Editing a minibinder against a YafO family toxin

The target was a type II toxin-antitoxin system YafO family toxin from Actinobacillus porcinus: MQLVSIKAPLAHFPGIDKIAVGIAIYQEFKLYPDFLGHAGAFERNKLATQSNLFKFHIALLEADFNAKSWKSNANQGDKRTSDNFVLYVQHYWHENFYQILDILTPEAHSRIDILLPQYIEQAEQFHSLRLMELQALTNFSVEHQLAKQLMLTK

The starting design was a 69-residue minibinder: MSFDEKFKKQKEKYAKMFKNLTAKEIKEVYKIMMEEFGDTGEFKSKEDQKLFNLVMRSIVMEKEAEEEQ

Here is the predicted structure of the unmutated complex.
Amino acid sequence: MQLVSIKAPLAHFPGIDKIAVGIAIYQEFKLYPDFLGHAGAFERNKLATQSNLFKFHIALLEADFNAKSWKSNANQGDKRTSDNFVLYVQHYWHENFYQILDILTPEAHSRIDILLPQYIEQAEQFHSLRLMELQALTNFSVEHQLAKQLMLTK
Amino acid sequence: MSFDEKFKKQKEKYAKMFKNLTAKEIKEVYKIMMEEFGDTGEFKSKEDQKLFNLVMRSIVMEKEAEEEQ
């Protein structure tokens, strides 16, 4: 079962629990909730790749959902693009564990390269957690009550 | 001792110890060692656990590169 935690500073981001459940749905079933778009890695950055650092494009505001890329690709989640990223890491040793590191908005494309070094450092801190510490985090999964709602309302 | 000196010393130790293991086997050894010996001995502090994570990932990555050749 795929488990998603949230880095502590993000606990106050509006709807962060919904985003965590959305990532768990994607990792479990390869289904895109309507607010998640293109899933990607940082293939041109060796350190980010080695740290299992990933991103989703995400719709956060009404204008994002109304953008042509989002509306035109309602049934093709991987083709939906935006200028907002969810940054997350997959645990290197326990591959069913993930953590949201940041919501990068606005202007994510222009800002990401300068910020990658600090996201890599945060990812490496996550990789050093052992199984008991990962299990002690607040983890979101497809068993969360929001998951049924998100899959029904696509 | 500096972080870099600790890294080099520990990497030499474990690279020798696991010389005959595959990348997959070394990954399982890491998990077992952290489960059974986490919080003890050389894994007592979070800094030591972080060091071990980085050392073992370096060894695994080198083994994976060798296995692909």

The site comprised a target loop from H91 to E95, a mostly helical stretch from E124 to L131, and a helical patch around Q50. Binder helices 2 and 3 initially gathered around the target's W93, with salt bridges reaching its E124, R130 and E133.

Every structure here, like every gain, loss or tie, was computed rather than measured. Each step edited the running best and was compared with it, and only improvements were carried forward. Edits always name binder residues.

1. The E35P variant drew a predicted verdict of strongly detrimental. Binder E35, in helix 2, had only grazed target R130, yet with proline the complex could not be modelled reliably. Proline lacks the backbone NH that helices use for hydrogen bonding, so it probably disturbed the helix.

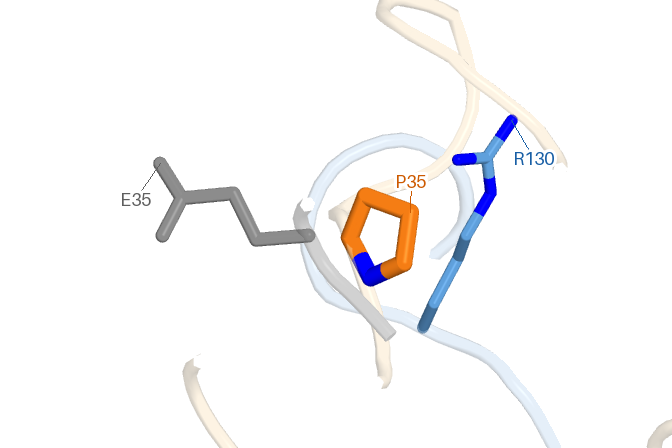
E35P overlaid on the earlier pose near target R130, with the old side chain gray, the new one orange and target residues blue. The close-ups each come from a single predicted structure, whose polar contacts are dashed; the text goes by what most predictions agree on, which may be fewer bonds.

2. Here's what Y30K did in the model: it sharply lowered affinity. The helix 2 tyrosine had rested against target W93, and the lysine variant had no dependable placement. A positive charge may have been a poor replacement for that largely nonpolar contact.

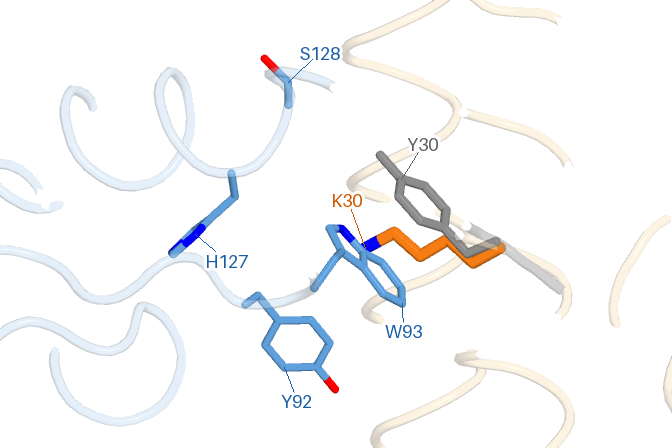
Y30K overlaid on the earlier pose, with target Y92, W93, H127 and S128.

3. Y30R likely disfavored complex formation. The tyrosine's contact with target W93 again gave way to an uncertain pose. Arginine can stack on aromatic rings, but here its charge seemed to outweigh that ability.

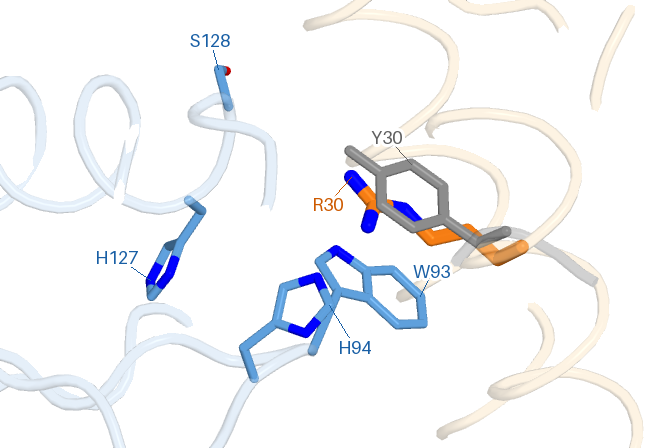
Y30R with target W93, H94, H127 and S128.

4. If R57N were made, binding would probably be compromised. From helix 3, the arginine had touched target Y92, W93 and H127, hydrogen-bonded to the Q50 backbone and formed a salt bridge with E124. Short, neutral asparagine presumably could not span that surface, and no convincing complex emerged.

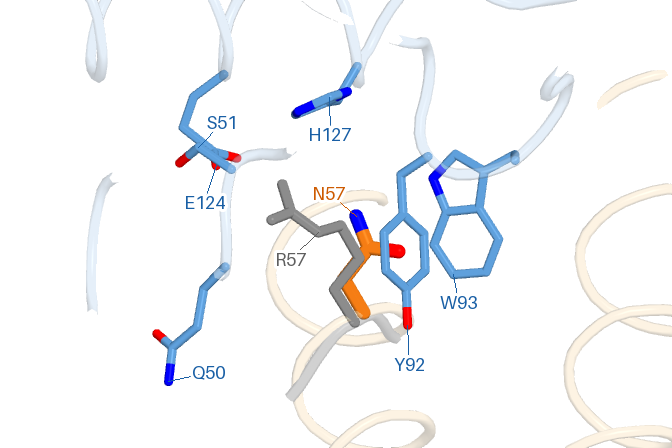
R57N overlaid on the earlier pose, with target Q50, Y92, W93, E124 and H127.

5. The computed binding call for N53G was essentially no change. This helix 3 asparagine had hydrogen-bonded to target W93 and lain against H127 and S128. Glycine only brushed W93, and binder K31 stopped packing against that ring too. The asparagine's contacts apparently contributed little overall.

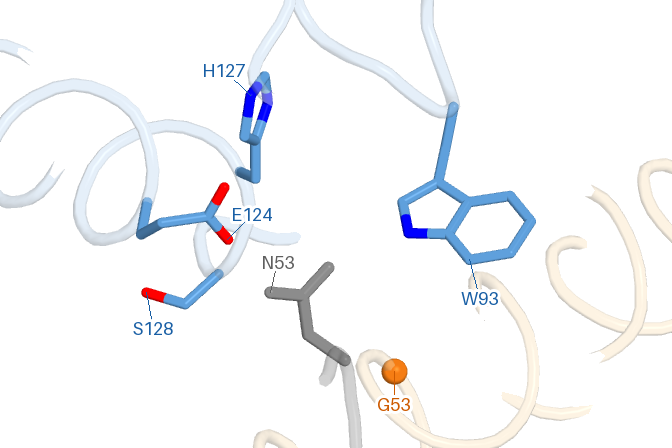
N53G with target W93, H127 and S128.

6. Applied to this binder, Y30M was predicted to be about neutral. Methionine kept the contact with target W93, which binder M34 and N53 now also leaned on. An uncharged, greasy side chain could apparently stand in for the aromatic ring. The starting design remained the running best.

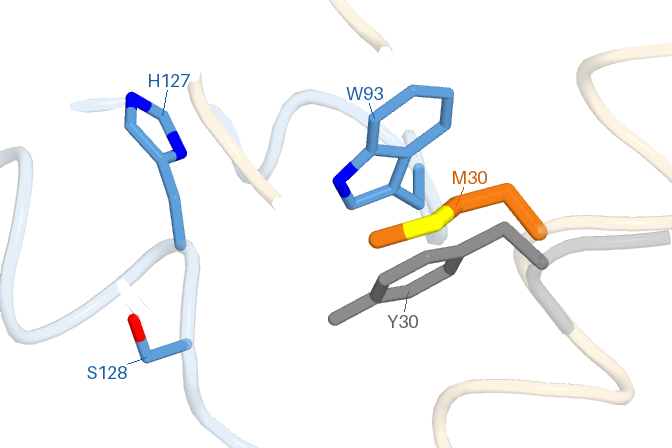
Y30M with target W93, H127 and S128.

7. For K46H, L54R and M56H together, the predicted verdict was strongly detrimental. In helix 3, K46 had paired with target E133, L54 had skimmed target E124, and M56 had pressed on target W93. The variant could not be placed with confidence. A more polar neighbor for W93 may have hurt, but no edit was isolated.

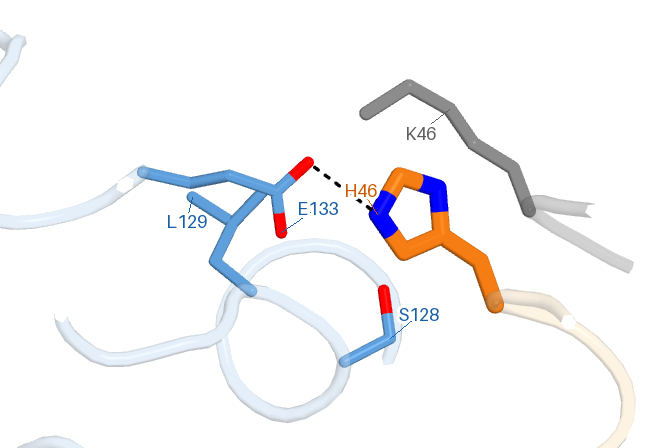
K46H with target S128, L129 and E133.

8. Here's what N53R did: it raised predicted affinity. Arginine traded the hydrogen bond to target W93 for packing against the ring, while still meeting H127 and S128. Its length plausibly covered more surface. Binder K27 also gained a salt bridge to target E95, although binder K46 lost its own to E133. N53R joined the running best.

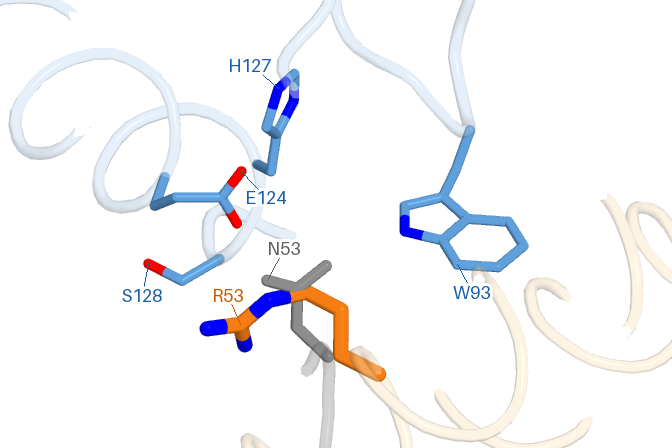
N53R with target W93, E124, H127 and S128.

9. G38K likely worked against complex formation. The helix 2 glycine had scarcely met target R130, whereas lysine lay against it and binder E35 gained a salt bridge to it. However, binder M34 lost its backbone hydrogen bond to R130. Added bulk or like charge may have cost more than the new contacts returned.

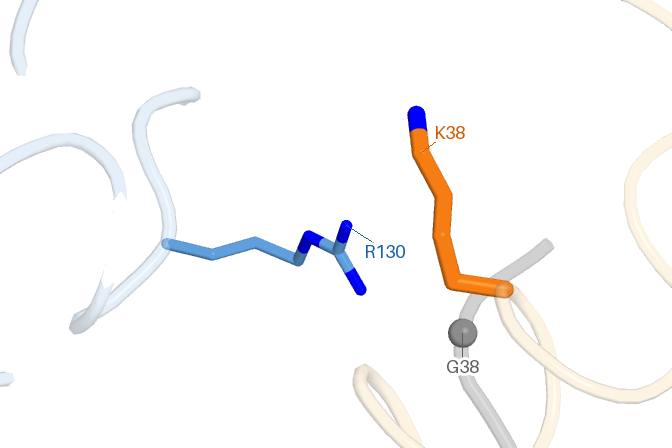
G38K with target R130.

10. If Y30K, M34F and R53N were made together, binding would probably be severely compromised. Binder Y30 and R53 had contacted target W93, and M34 in helix 2 had held target R130, but the variant had no trustworthy pose. It repeated the edit of step 2 and undid step 8, so it said little about M34F.

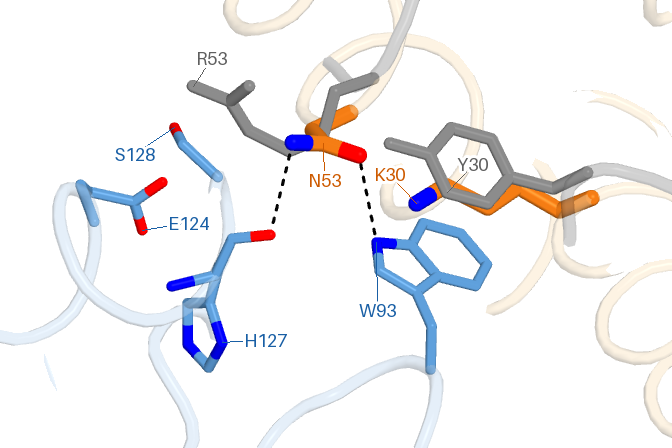
R53N and Y30K with target W93, E124, H127 and S128.

11. The computed binding call for Y30G, M34F and R57Y was a large gain. The pose shifted, and G30 made only faint contact with target W93. F34 kept methionine's backbone hydrogen bond to target R130 and spread across W93, S128, L129 and R130. Y57 gave up arginine's contacts with target W93 and E124 to sit against Q50 and Y92, while binder E35 gained a hydrogen bond to target H94. Removing the ring at 30 may have made room for one at 34, though no single edit could be credited. All three were carried forward.

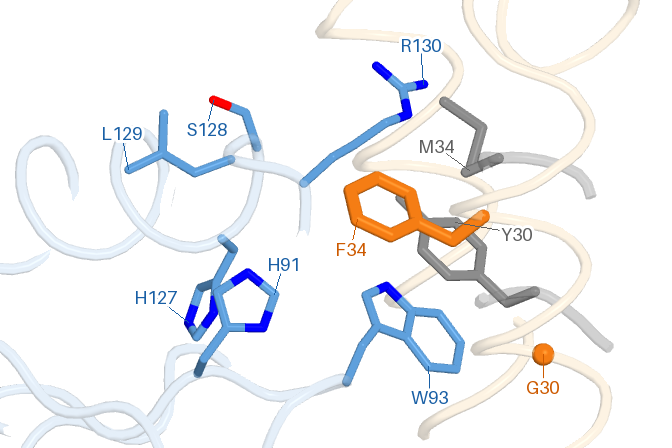
M34F and Y30G with target H91, W93, S128, L129 and R130.

12. Applied to the new running best, F34L was predicted to be detrimental. Leucine retained only the contact with target W93, losing S128, L129 and R130, and binder G38 lost a backbone hydrogen bond to R130. Being hydrophobic was apparently not enough, and the broad, flat ring seemed to fill this space better.

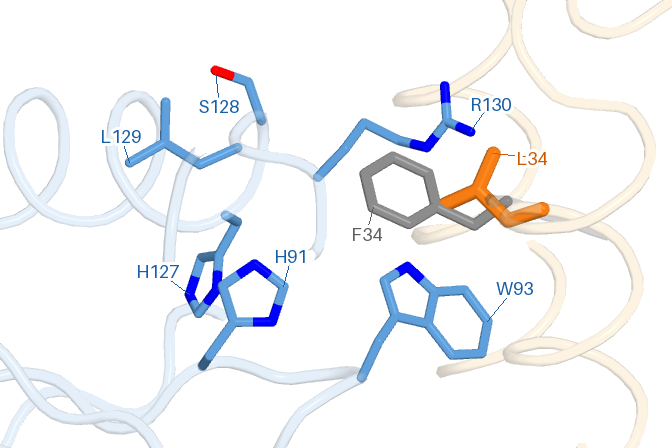
F34L with target W93, S128, L129 and R130.

13. The K46F variant drew a predicted verdict of beneficial. Lysine had hardly reached target S128, but phenylalanine settled against E124, Q125 and S128. Even polar residues offer carbon surfaces for a ring to rest on, which probably explained the gain. The edit was kept.

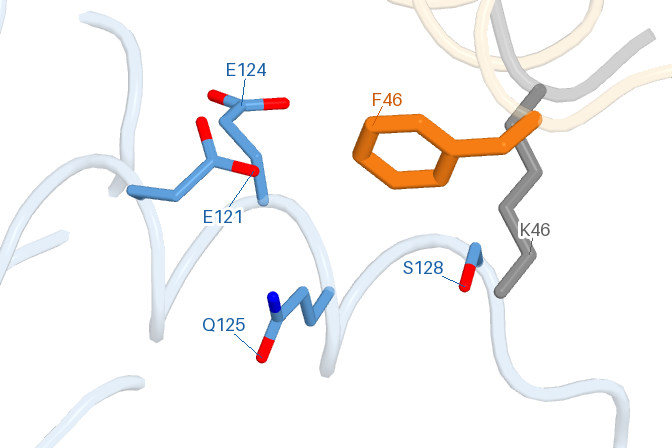
K46F with target E121, E124, Q125 and S128.

14. Here's what K31T did: it lowered modelled affinity. The helix 2 lysine had stretched along target W93 and H94. Threonine kept W93 and hydrogen-bonded to its backbone, but lost H94. Reach may have mattered more than the added bond, and beta-branched residues also suit helices less well.

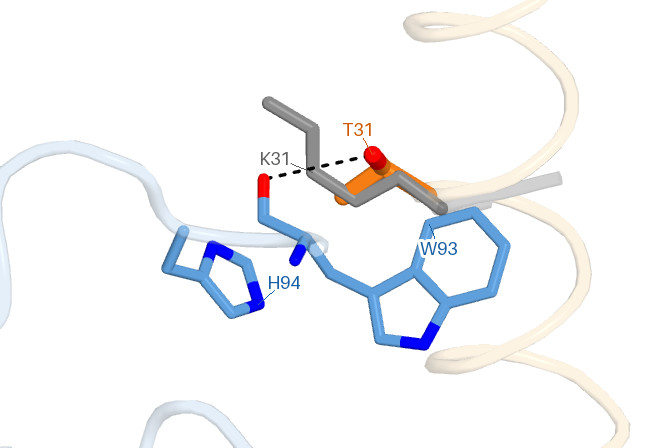
K31T with target W93 and H94.

15. Together, K31V, M56E and Y57Q likely disfavored complex formation by a wide margin. V31 lost target H94, Q57 lost target Q50, and E56 put a charge beside target W93 where methionine had been. E56 and the Q57 backbone hydrogen-bonded to target Y92, but binder K27 lost its hold on Y92 and E95. The new polar contacts apparently could not compensate, though the blame could not be divided.

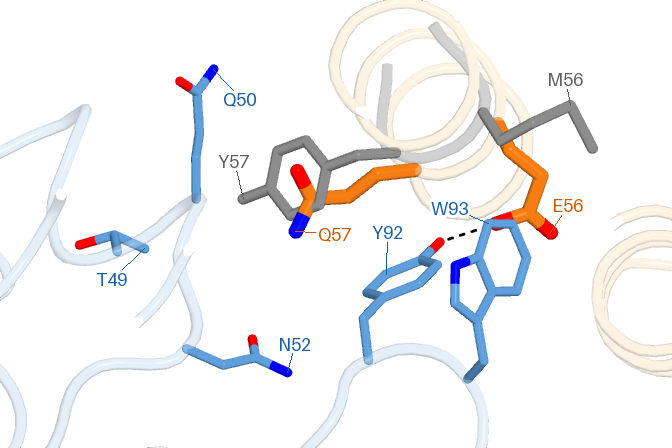
Y57Q and M56E with target Q50, Y92 and W93.

16. If G30A, F34Q and L54N were made, binding would probably suffer. A30 made fuller contact with target W93, and N54 replaced packing against target Q50 with a hydrogen bond. Q34 kept only W93 from phenylalanine's broad footprint. That echoed step 12, making the lost ring a plausible but unproven cause.

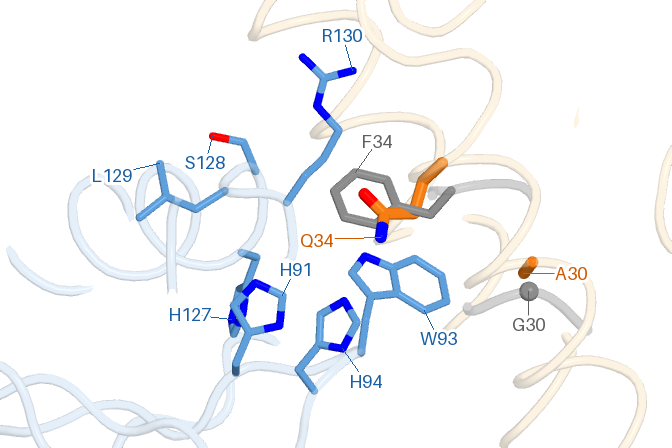
F34Q and G30A with target W93, S128, L129 and R130.

17. The computed binding call for V60W was a loss. At this helix 3 position, the much larger tryptophan merely grazed target Y92, just as valine had, so its own contacts did not explain the result. Binder K27 lost its hydrogen bond to the Y92 backbone, which may have contributed.

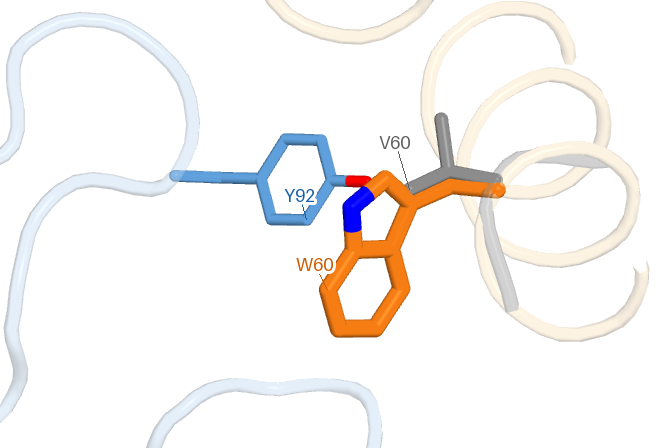
V60W with target Y92.

18. Applied to the running best, D39E was predicted to be beneficial. The helix 2 aspartate had been in only marginal contact with target R130, while glutamate formed a salt bridge, presumably thanks to its extra methylene. Binder Q49 also gained contact with target S128, although binder F34 lost its backbone hydrogen bond to R130. The edit was kept.

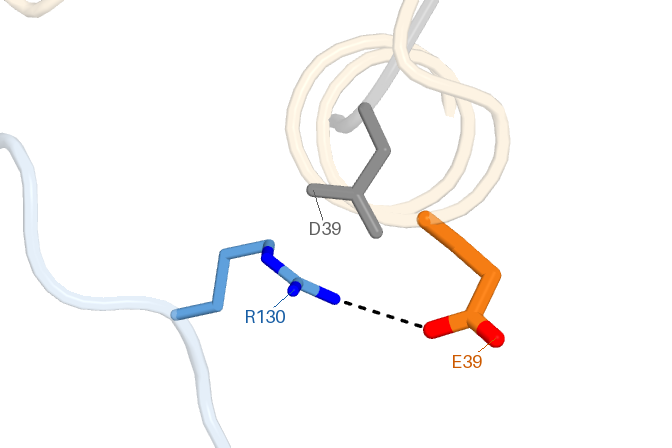
D39E with target R130, the old binder overlaid on the new pose.

The overall best design carried Y30G, M34F, D39E, K46F, N53R and R57Y. It had a confidently modelled interface and was predicted to bind far better than the start.

Its sequence was: MSFDEKFKKQKEKYAKMFKNLTAKEIKEVGKIMFEEFGETGEFKSFEDQKLFRLVMYSIVMEKEAEEEQ

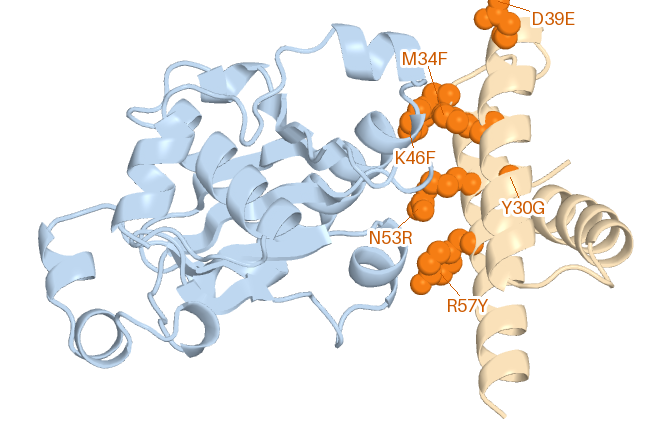
The final complex, with the target pale blue, the binder pale orange and side chains that differ from the start as orange spheres.

The predictions favored a binder that surrounded target W93 with broad or long side chains, here K27, K31, F34, F52, R53 and M56. Position 34 did best with an aromatic ring, which arrived alongside glycine at 30 and a tyrosine at 57 that covered target Q50 and Y92. Reach appeared useful at binder positions 31 and 53, where lysine extended to target H94 and arginine finally paired with target E124. Around this center, the models preferred phenylalanine at 46 against the target's E124 to S128 helix and glutamate at 39 facing its R130, with binder K27 and E35 engaging target E95 and H94.

The predictions argued against proline at binder position 35, positive charge at 30, lysine at 38, tryptophan at 60, and shorter side chains at 31, 34 or 57. New hydrogen bonds generally did not make up for lost packing on this target.